Antibody variants against an HTH luxR-type domain-containing protein

The target was an HTH luxR-type domain-containing protein from Actinomycetota: MRALLSRPATSPEGITPRTENPDGLTDRESEVVTLIAQGLSNQQIARSLVVGVSTVKTHINHILAKTGCRDRAAVVAYAYRLGLA

The starting antibody Fv had a heavy chain (HC) and a light chain (LC), each numbered sequentially: VH: EVQLVQSGAEVKKPGSSVKVSCKASGGTFSKYETSWVRQAPGQGLEWMGAILVSRGTINYAQKFQGRVTITADESTSTAYMELSSLRSEDTAVYYCARGWKEEPGGFYWGQGTLVTVSS VL: NFMLTQPHSVSESPGKTVTISCTRSSGGVEFYFVQWYQQRPGSAPTTVIYEDDKRLSGVPDRFSGSIDSSSNSASLTISGLKTEDEADYYCQSGEVIRKVDVFGGGTKLTVL

The predicted pose of the binder on its target:
């Protein structure tokens, strides 16, 4: 995977700066963004992360607050724009 | 069991203000959101705004921005809603509603306060 | 802003099943929690469903909630209808950190 937040092209030989999640997303929230961009439903995300659907929806609510997205299409576009997909 | 007890009915003249109180018993007052919702006679429920003391947040519905003020007194576990520049259209039952306990999204409703605005 | 649209009224016979719809105008319904409230004449509303499909303690299991992403709607389903279920029903949803809450217009359920 390669994006604006990805490592320099000289990996693994070069010094690679760490990439922080955009907009203050936690690692779990970034995982959820990626899974949404892959087309997974909330139920499929819940199974993949081994949590309840309500927990997934709570993560999504935090994602929406941090990114300003309001629907799935916006989250998918966000993910590709930021290199999370 | 959480109880929300609201102040009594009021009759007001157009142009005046009303302040409705909502006292909570049980639970941690500051931890859960208190919402204000009104219902005009024969009409549906209309959200006015909410306060969450623990985060210091207050949000108002666009329709009431500038006329409604929501406050809380943590020491008495009481929330307040004040509506100014009253008109006859503001005649309604005013409810407070609160989330309660560790479970997210659980709500309890006050008994309602009838505010009548008439000449 | 967004709207929640409900049918104005529904009716059905005792023992039957009704479904009350709640369609969200913008934003994905699957991304926001939906609550359902019951209001009997002359009474304050009471919560029956929260977080899409969870029943508040004391609510009979014949009440259920669901989400349908394809129609961008939520539904309240009441099976085994009883005459005491005759009431107004409101859906409610909002945005994260409760910046805005919206109620549907309400649905009058008549049990004939």
């Amino acid at each position: 995977m390669r994006a604006l937040l990805s490592r320099p092209a000289t990996s693994p030989e070069g010094i690679t700066p760490r990439t922080e999640n955009p907009d203050g997303l936690t690692d779990r929230e970034s995982e959820v963004v990626t899974l949404i961009a892959q087309g997974l439903s909330n139920q499929q995300i819940a199974r993949s992360l081994v949590v309840g659907v309500s927990t997934v929806k709570t993560h999504i609510n935090h994602i929406l607050a941090k990114t300003g997205c309001r629907d799935r299409a916006a989250v998918v576009a966000y993910a590709y724009r930021l290199g999370l997909a | 069991e959480v109880q929300l007890v609201q102040s009594g009915a009021e009759v007001k003249k157009p142009g005046s203000s009303v302040k409705v109180s909502c006292k909570a018993s049980g639970g941690t007052f500051s931890k859960y959101e208190t919402s204000w919702v009104r219902q005009a006679p024969g009409q549906g429920l209309e959200w006015m705004g909410a306060i969450l003391v623990s985060r210091g947040t207050i949000n108002y519905a666009q329709k009431f921005q500038g006329r409604v003020t929501i406050t809380a007194d943590e020491s008495t576990s009481t929330a307040y809603m004040e509506l100014s520049s009253l008109r006859s259209e503001d005649t309604a039952v005013y409810y407070c509603a609160r989330g309660w306990k560790e479970e997210p999204g659980g709500f309890y409703w006050g008994q309602g306060t009838l505010v009548t605005v008439s000449s | 802003n967004f709207m929640l649209t409900q049918p104005h009224s529904v009716s059905e016979s005792p023992g039957k099943t009704v479904t009350i719809s709640c369609t969200r105008s913008s934003g994905g319904v699957e991304f926001y929690f939906v609550q359902w409230y019951q209001q009997r004449p002359g009474s304050a509303p009471t919560t029956v469903i929260y977080e899409d499909d969870k029943r508040l303690s004391g609510v009979p299991d014949r009440f259920s909630g669901s989400i349908d992403s394809s129609s961008n709607s939520a539904s309240l389903t009441i099976s085994g209808l009883k005459t005491e279920d005759e009431a107004d029903y409101y859906c409610q949803s909002g945005e994260v950190i409760r910046k805005v809450d919206v109620f549907g217009g309400g649905t009058k359920l008549t049990v004939l």

All the structures and mutation effects here were predicted by computer, and none was measured.

Round one tried LC S26A/G28R, and predicted affinity declined sharply. LC S26 had only grazed target R70, and LC G28 had grazed R70 and D71. The variant could not be placed reliably. An arginine may have been unwelcome so near target R70, although the two mutations were not tested apart. The start remained the parent sequence.

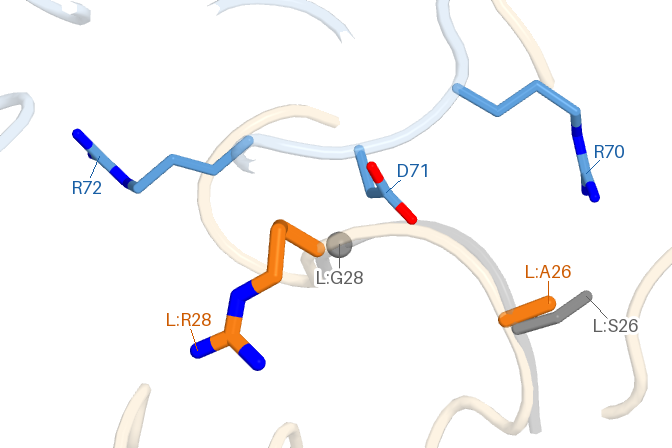
LC S26A/G28R laid onto the parent pose near target R70, D71 and R72, with old side chains gray, new ones orange and target residues blue. Throughout, dashed lines are the polar contacts of just the one model drawn; only those that persist from model to model count as bonds in the text.

For LC I97V/R98L, in round two, the predicted binding outlook was strongly positive. Neither original residue had kept a steady contact. Now LC V97 rested against target G68 and R70, and LC L98 against R70. Removing a positive charge beside that arginine, and offering nonpolar surface to its long side chain, plausibly helped. This variant became the parent sequence.

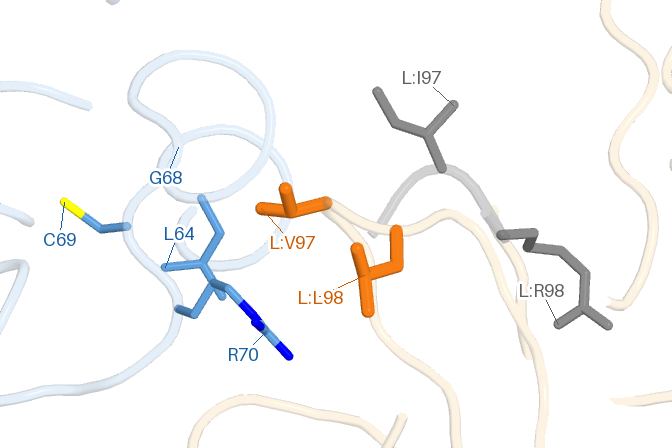
LC I97V/R98L near target G68, C69 and R70, with the old binder laid onto the new pose.

Following LC V29D/E95V in round three, modelled binding was greatly reduced. The backbone hydrogen bond between LC V29 and target K57 gave way to a faint touch on G52. LC E95 had formed a salt bridge with target R70, whereas the uncharged valine found no steady partner. The antibody also sat differently, making the cause hard to localize. Neither mutation was kept.

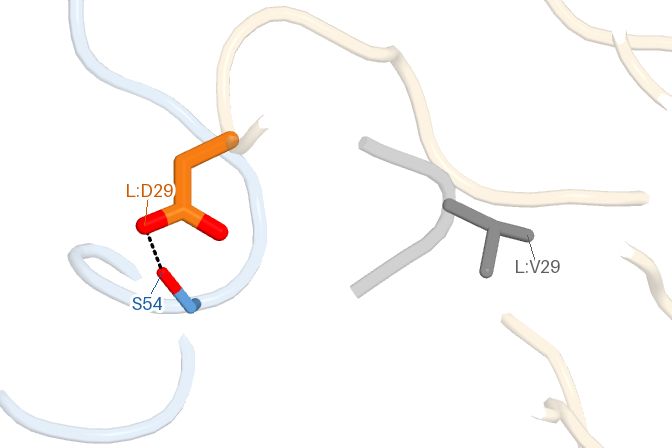
LC V29D and target S54, with the old binder laid onto the new pose.

According to the prediction in round four, HC E103H with LC Y32N bound worse than the parent sequence and was set aside. HC E103 had leaned on target T58, while histidine made no lasting contact. LC N32 retained the backbone hydrogen bond to target K57, but lost the tyrosine's packing against L64 and its hydrogen bond to the R70 backbone. Asparagine was probably too short to reach them. Nearby, LC V97 picked up target L64, and LC F31 lost target V75.

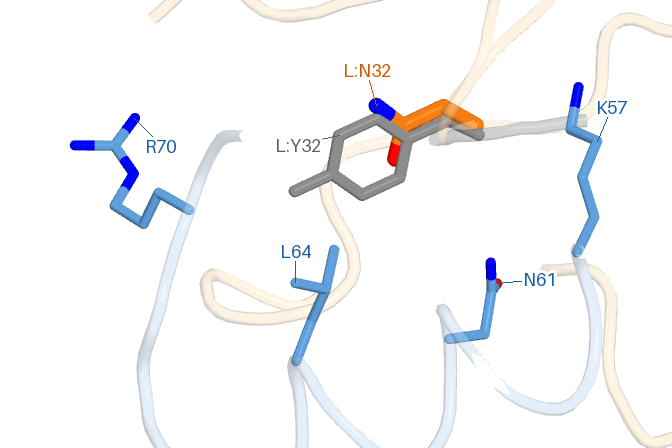
LC Y32N with target K57, N61, L64 and R70.

For LC F31H/V97Q, in round five, the computed interface was much worse. LC F31 had nestled among target I36, I60, L64 and V75, alongside D71 and R72, while LC V97 had covered target G68 and R70. No trustworthy arrangement emerged for the variant, which was dropped. Polar replacements presumably suited these sites poorly, since burying polar groups is costly unless they find hydrogen-bond partners.

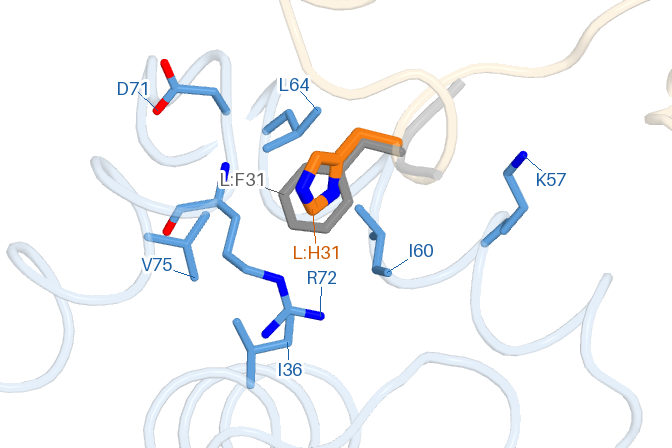
LC F31H laid onto the parent pose among target I36, I60, L64, R72 and V75.

Round six brought LC F33H/L98D, which was predicted to be highly detrimental to binding. LC F33 had lain across target S54 and K57, and histidine held only K57. LC D98 exchanged the leucine's packing against target R70 for a salt bridge. That charge pair apparently did not make up for the packing lost across the two sites, and the parent sequence stood.

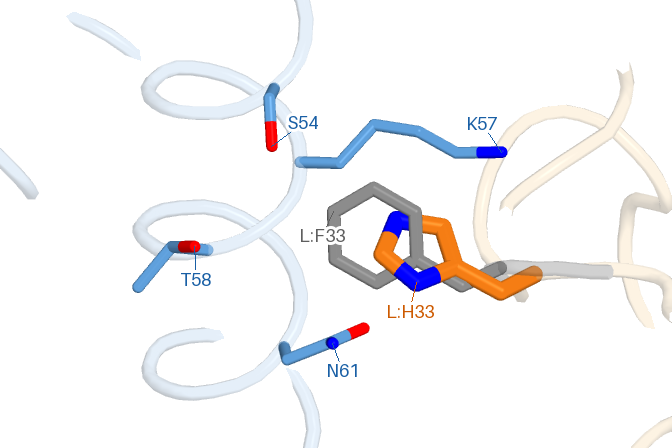
LC F33H with target S54, K57, T58 and N61.

For LC G28D/E95D, in round seven, predicted affinity improved. Where glycine had made no steady contact, LC D28 pressed against target D71 and hydrogen-bonded to the R72 backbone. The shorter LC D95 gave up packing against target R70 but preserved the salt bridge. Around them, LC S26 gained a hydrogen bond to target R70, and LC R24 came near that like charge. The backbone bond to target K57 passed from LC V29 to LC E30, and LC F31 lost target V75. The new foothold at LC 28 offered a plausible, though not isolated, explanation. Both mutations were carried forward.

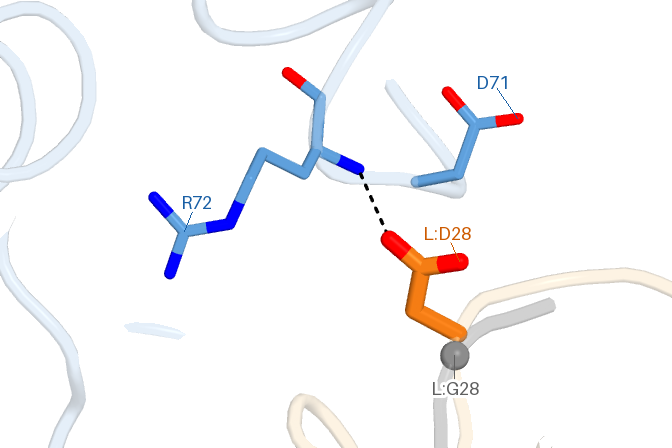
LC G28D with target D71 and R72.

The predicted outlook for LC E30H/E51L, in round eight, was strongly negative. LC E30 had made a salt bridge with target R72 and backbone hydrogen bonds to N42 and K57. LC E51 had hydrogen-bonded to target S54. The variant had no dependable placement, perhaps because both acidic groups had been removed from a polar, positively charged surface. It was discarded.

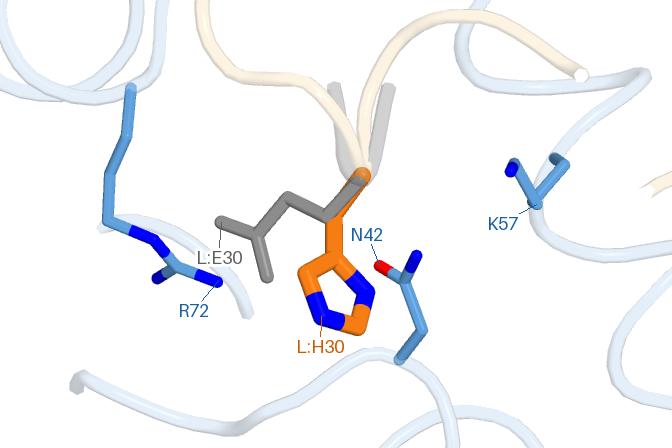
LC E30H laid onto the parent pose near target N42, K57 and R72.

After LC E30S/V96N in round nine, computed binding was much weaker, and the parent sequence was retained. LC S30 kept the backbone bond to target N42 but lost the one to K57 and the R72 salt bridge. LC V96 had fitted against target N61, L64 and A65, whereas asparagine engaged only N61, through packing and hydrogen bonds. LC D52 gained packing against target K57, while LC D28 lost its bond to target R72. The new polar contacts seemed a poor trade for a salt bridge and a nonpolar fit.

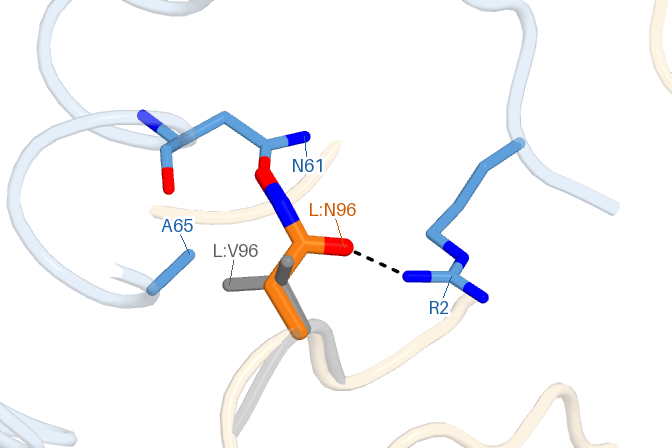
LC V96N near target N61 and A65, with the old binder laid onto the new pose.

In round ten, the prediction had LC D28R/F31L binding far worse than the parent sequence, so it went no further. The mutations replaced the aspartate beside target D71 and R72 and the ring lying against target I36, I60 and L64. The new contacts could not be assigned with confidence. Arginine at LC 28 may again have been repelled by the target's arginines, and leucine may have filled the ring's space poorly.

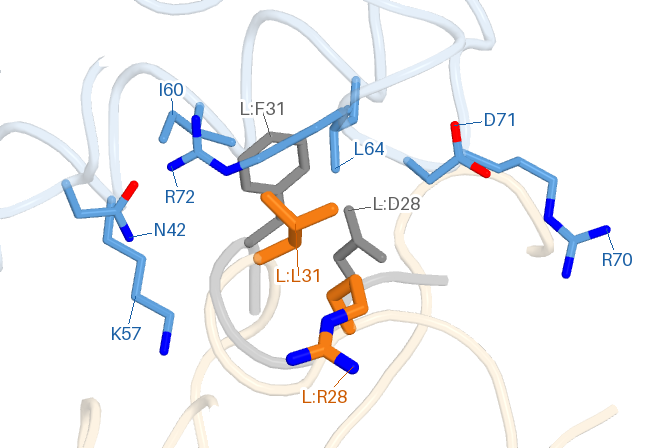
LC D28R/F31L with target I60, L64, R70, D71 and R72.

With LC D95E/V96L, in round eleven, the modelled interface bound much less well. The restored LC E95 still formed a salt bridge with target R70. LC L96, however, touched only target N61, losing L64 and A65, and LC L98 came away from target R70. Leucine's extra length may have spoiled a fit suited to compact valine, though the reversion could also have contributed. The pair was left behind.

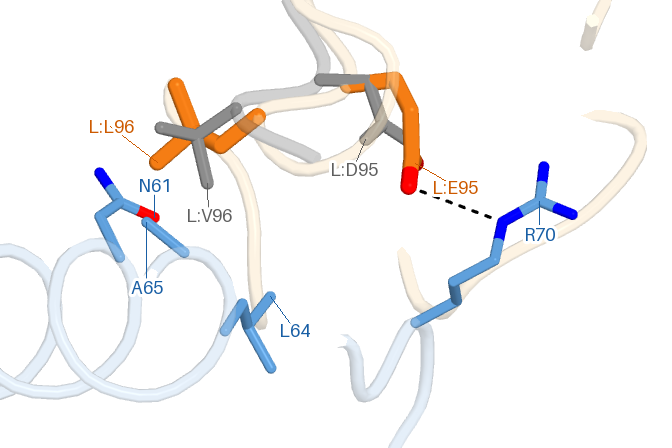
LC D95E/V96L with target N61, L64, A65 and R70.

Round twelve tried LC F31W/L98R, which was expected to harm binding severely and was not adopted. Tryptophan retained the phenylalanine's packing, reached target V75, and added a hydrogen bond to N42 and a backbone bond to N61. LC R98 still lay against target R70 but brought a like charge to it, while LC R24 and S26 lost touch with that residue. Repulsion would fit round two, although a cost from the bulkier ring could not be excluded.

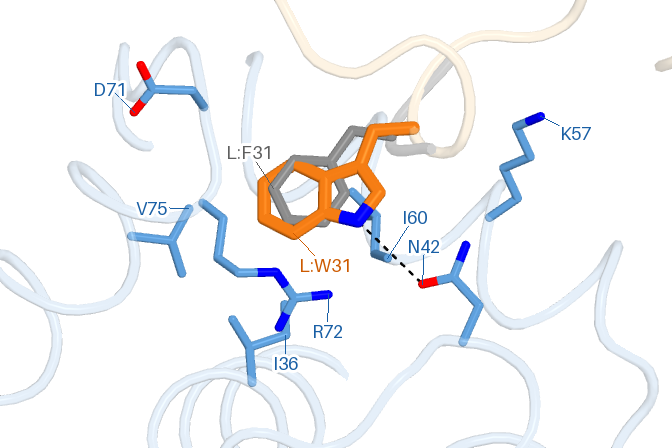
LC F31W with target I36, N42, I60, R72 and V75.

For LC Y32D/L98Y, in round thirteen, predicted affinity fell steeply. Like asparagine earlier, LC D32 kept only the backbone bond to target K57, again suggesting that tyrosine's reach to L64 and R70 mattered. LC Y98 maintained packing against target R70 and added a hydrogen bond, and LC D52 settled against target K57. Meanwhile, LC R24 and S26 left target R70, and LC V96 lost target A65. The parent sequence was unchanged.

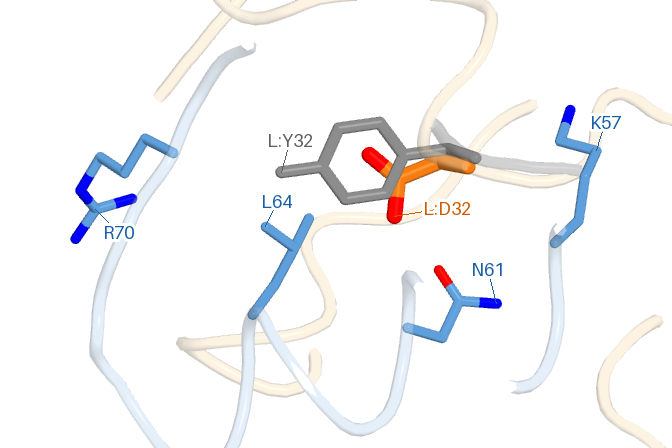
LC Y32D with target K57, N61, L64 and R70.

Round fourteen paired HC P104F with LC D28N, and the predicted binding outlook was positive. The contacts did not explain it. Neither residue at HC 104 steadily touched the target, and LC N28 met target D71 and the R72 backbone just as aspartate had. Removing a negative charge beside D71 may have helped, as might an indirect effect on the HC loop. Both mutations entered the parent sequence.

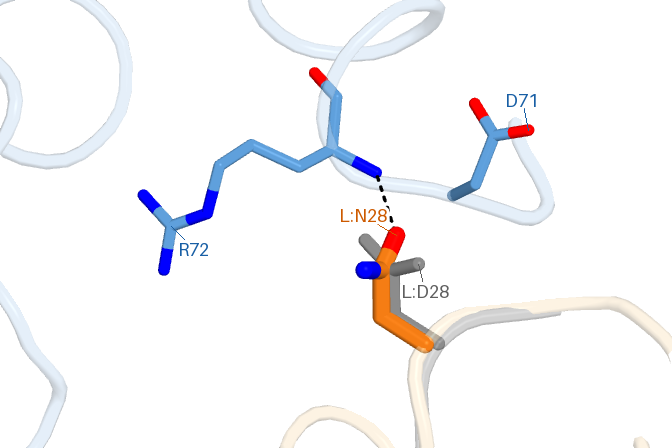
LC D28N with target D71 and R72.

Following LC G27K/F33S in round fifteen, modelled binding was greatly diminished. LC G27 had skimmed target R70 and D71, and lysine skimmed only D71. Serine scarcely reached target K57, where the ring of LC F33 had covered both S54 and K57. LC E51 also lost its bond to target S54, and LC R24 and S26 parted from target R70. As in round six, losing the phenyl ring may have been costly. The variant was rejected.

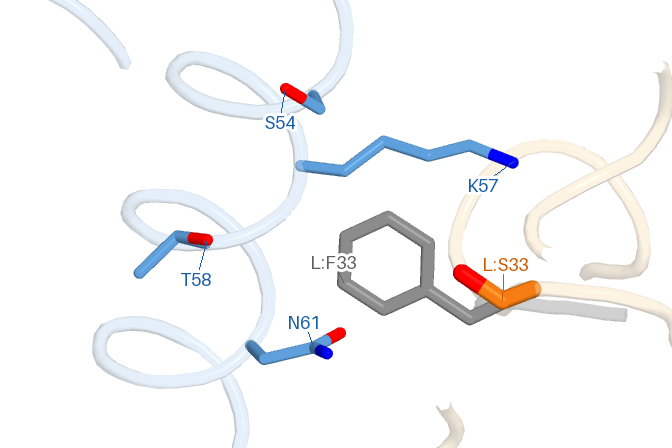
LC F33S with target S54, K57, T58 and N61.

The best design overall was therefore the one from round fourteen, carrying HC P104F and LC G28N/E95D/I97V/R98L. Its interface was modelled with confidence, and it was predicted to bind far better than the start.

Its sequence was: VH: EVQLVQSGAEVKKPGSSVKVSCKASGGTFSKYETSWVRQAPGQGLEWMGAILVSRGTINYAQKFQGRVTITADESTSTAYMELSSLRSEDTAVYYCARGWKEEFGGFYWGQGTLVTVSS VL: NFMLTQPHSVSESPGKTVTISCTRSSGNVEFYFVQWYQQRPGSAPTTVIYEDDKRLSGVPDRFSGSIDSSSNSASLTISGLKTEDEADYYCQSGDVVLKVDVFGGGTKLTVL

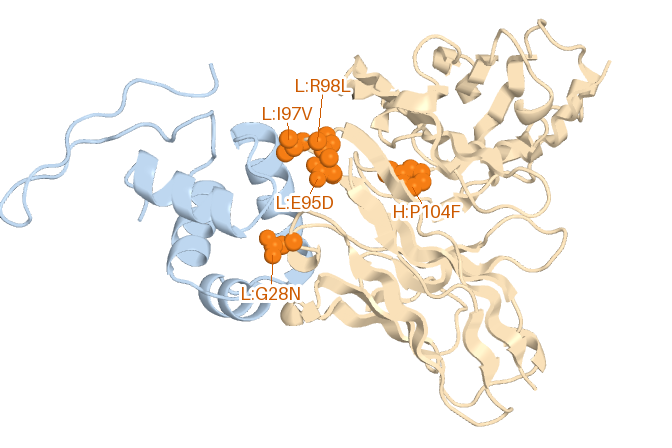
The final complex, with the target pale blue, the binder pale orange and side chains that differ from the start as orange spheres.

So what did this target want from a binder? The predictions favored an interface carried by the LC, although paired mutations left each single-site preference an inference. At its center were aromatic rings: LC F31 against target I36, I60 and L64, LC Y32 reaching target L64 and the R70 backbone, and LC F33 over target S54 and K57. Around them, acids met the target's positive charges, with LC E30 at R72, LC D52 at K57 and LC D95 at R70.

The predictions also favored a compact valine at LC 96, nonpolar side chains at LC 97 and 98, and a small hydrogen-bonding residue such as asparagine at LC 28. They went against variants that put arginine at LC 28 or 98, shrank the aromatic rings, removed the acids at LC 30 or 95, or traded nonpolar packing for an extra polar contact.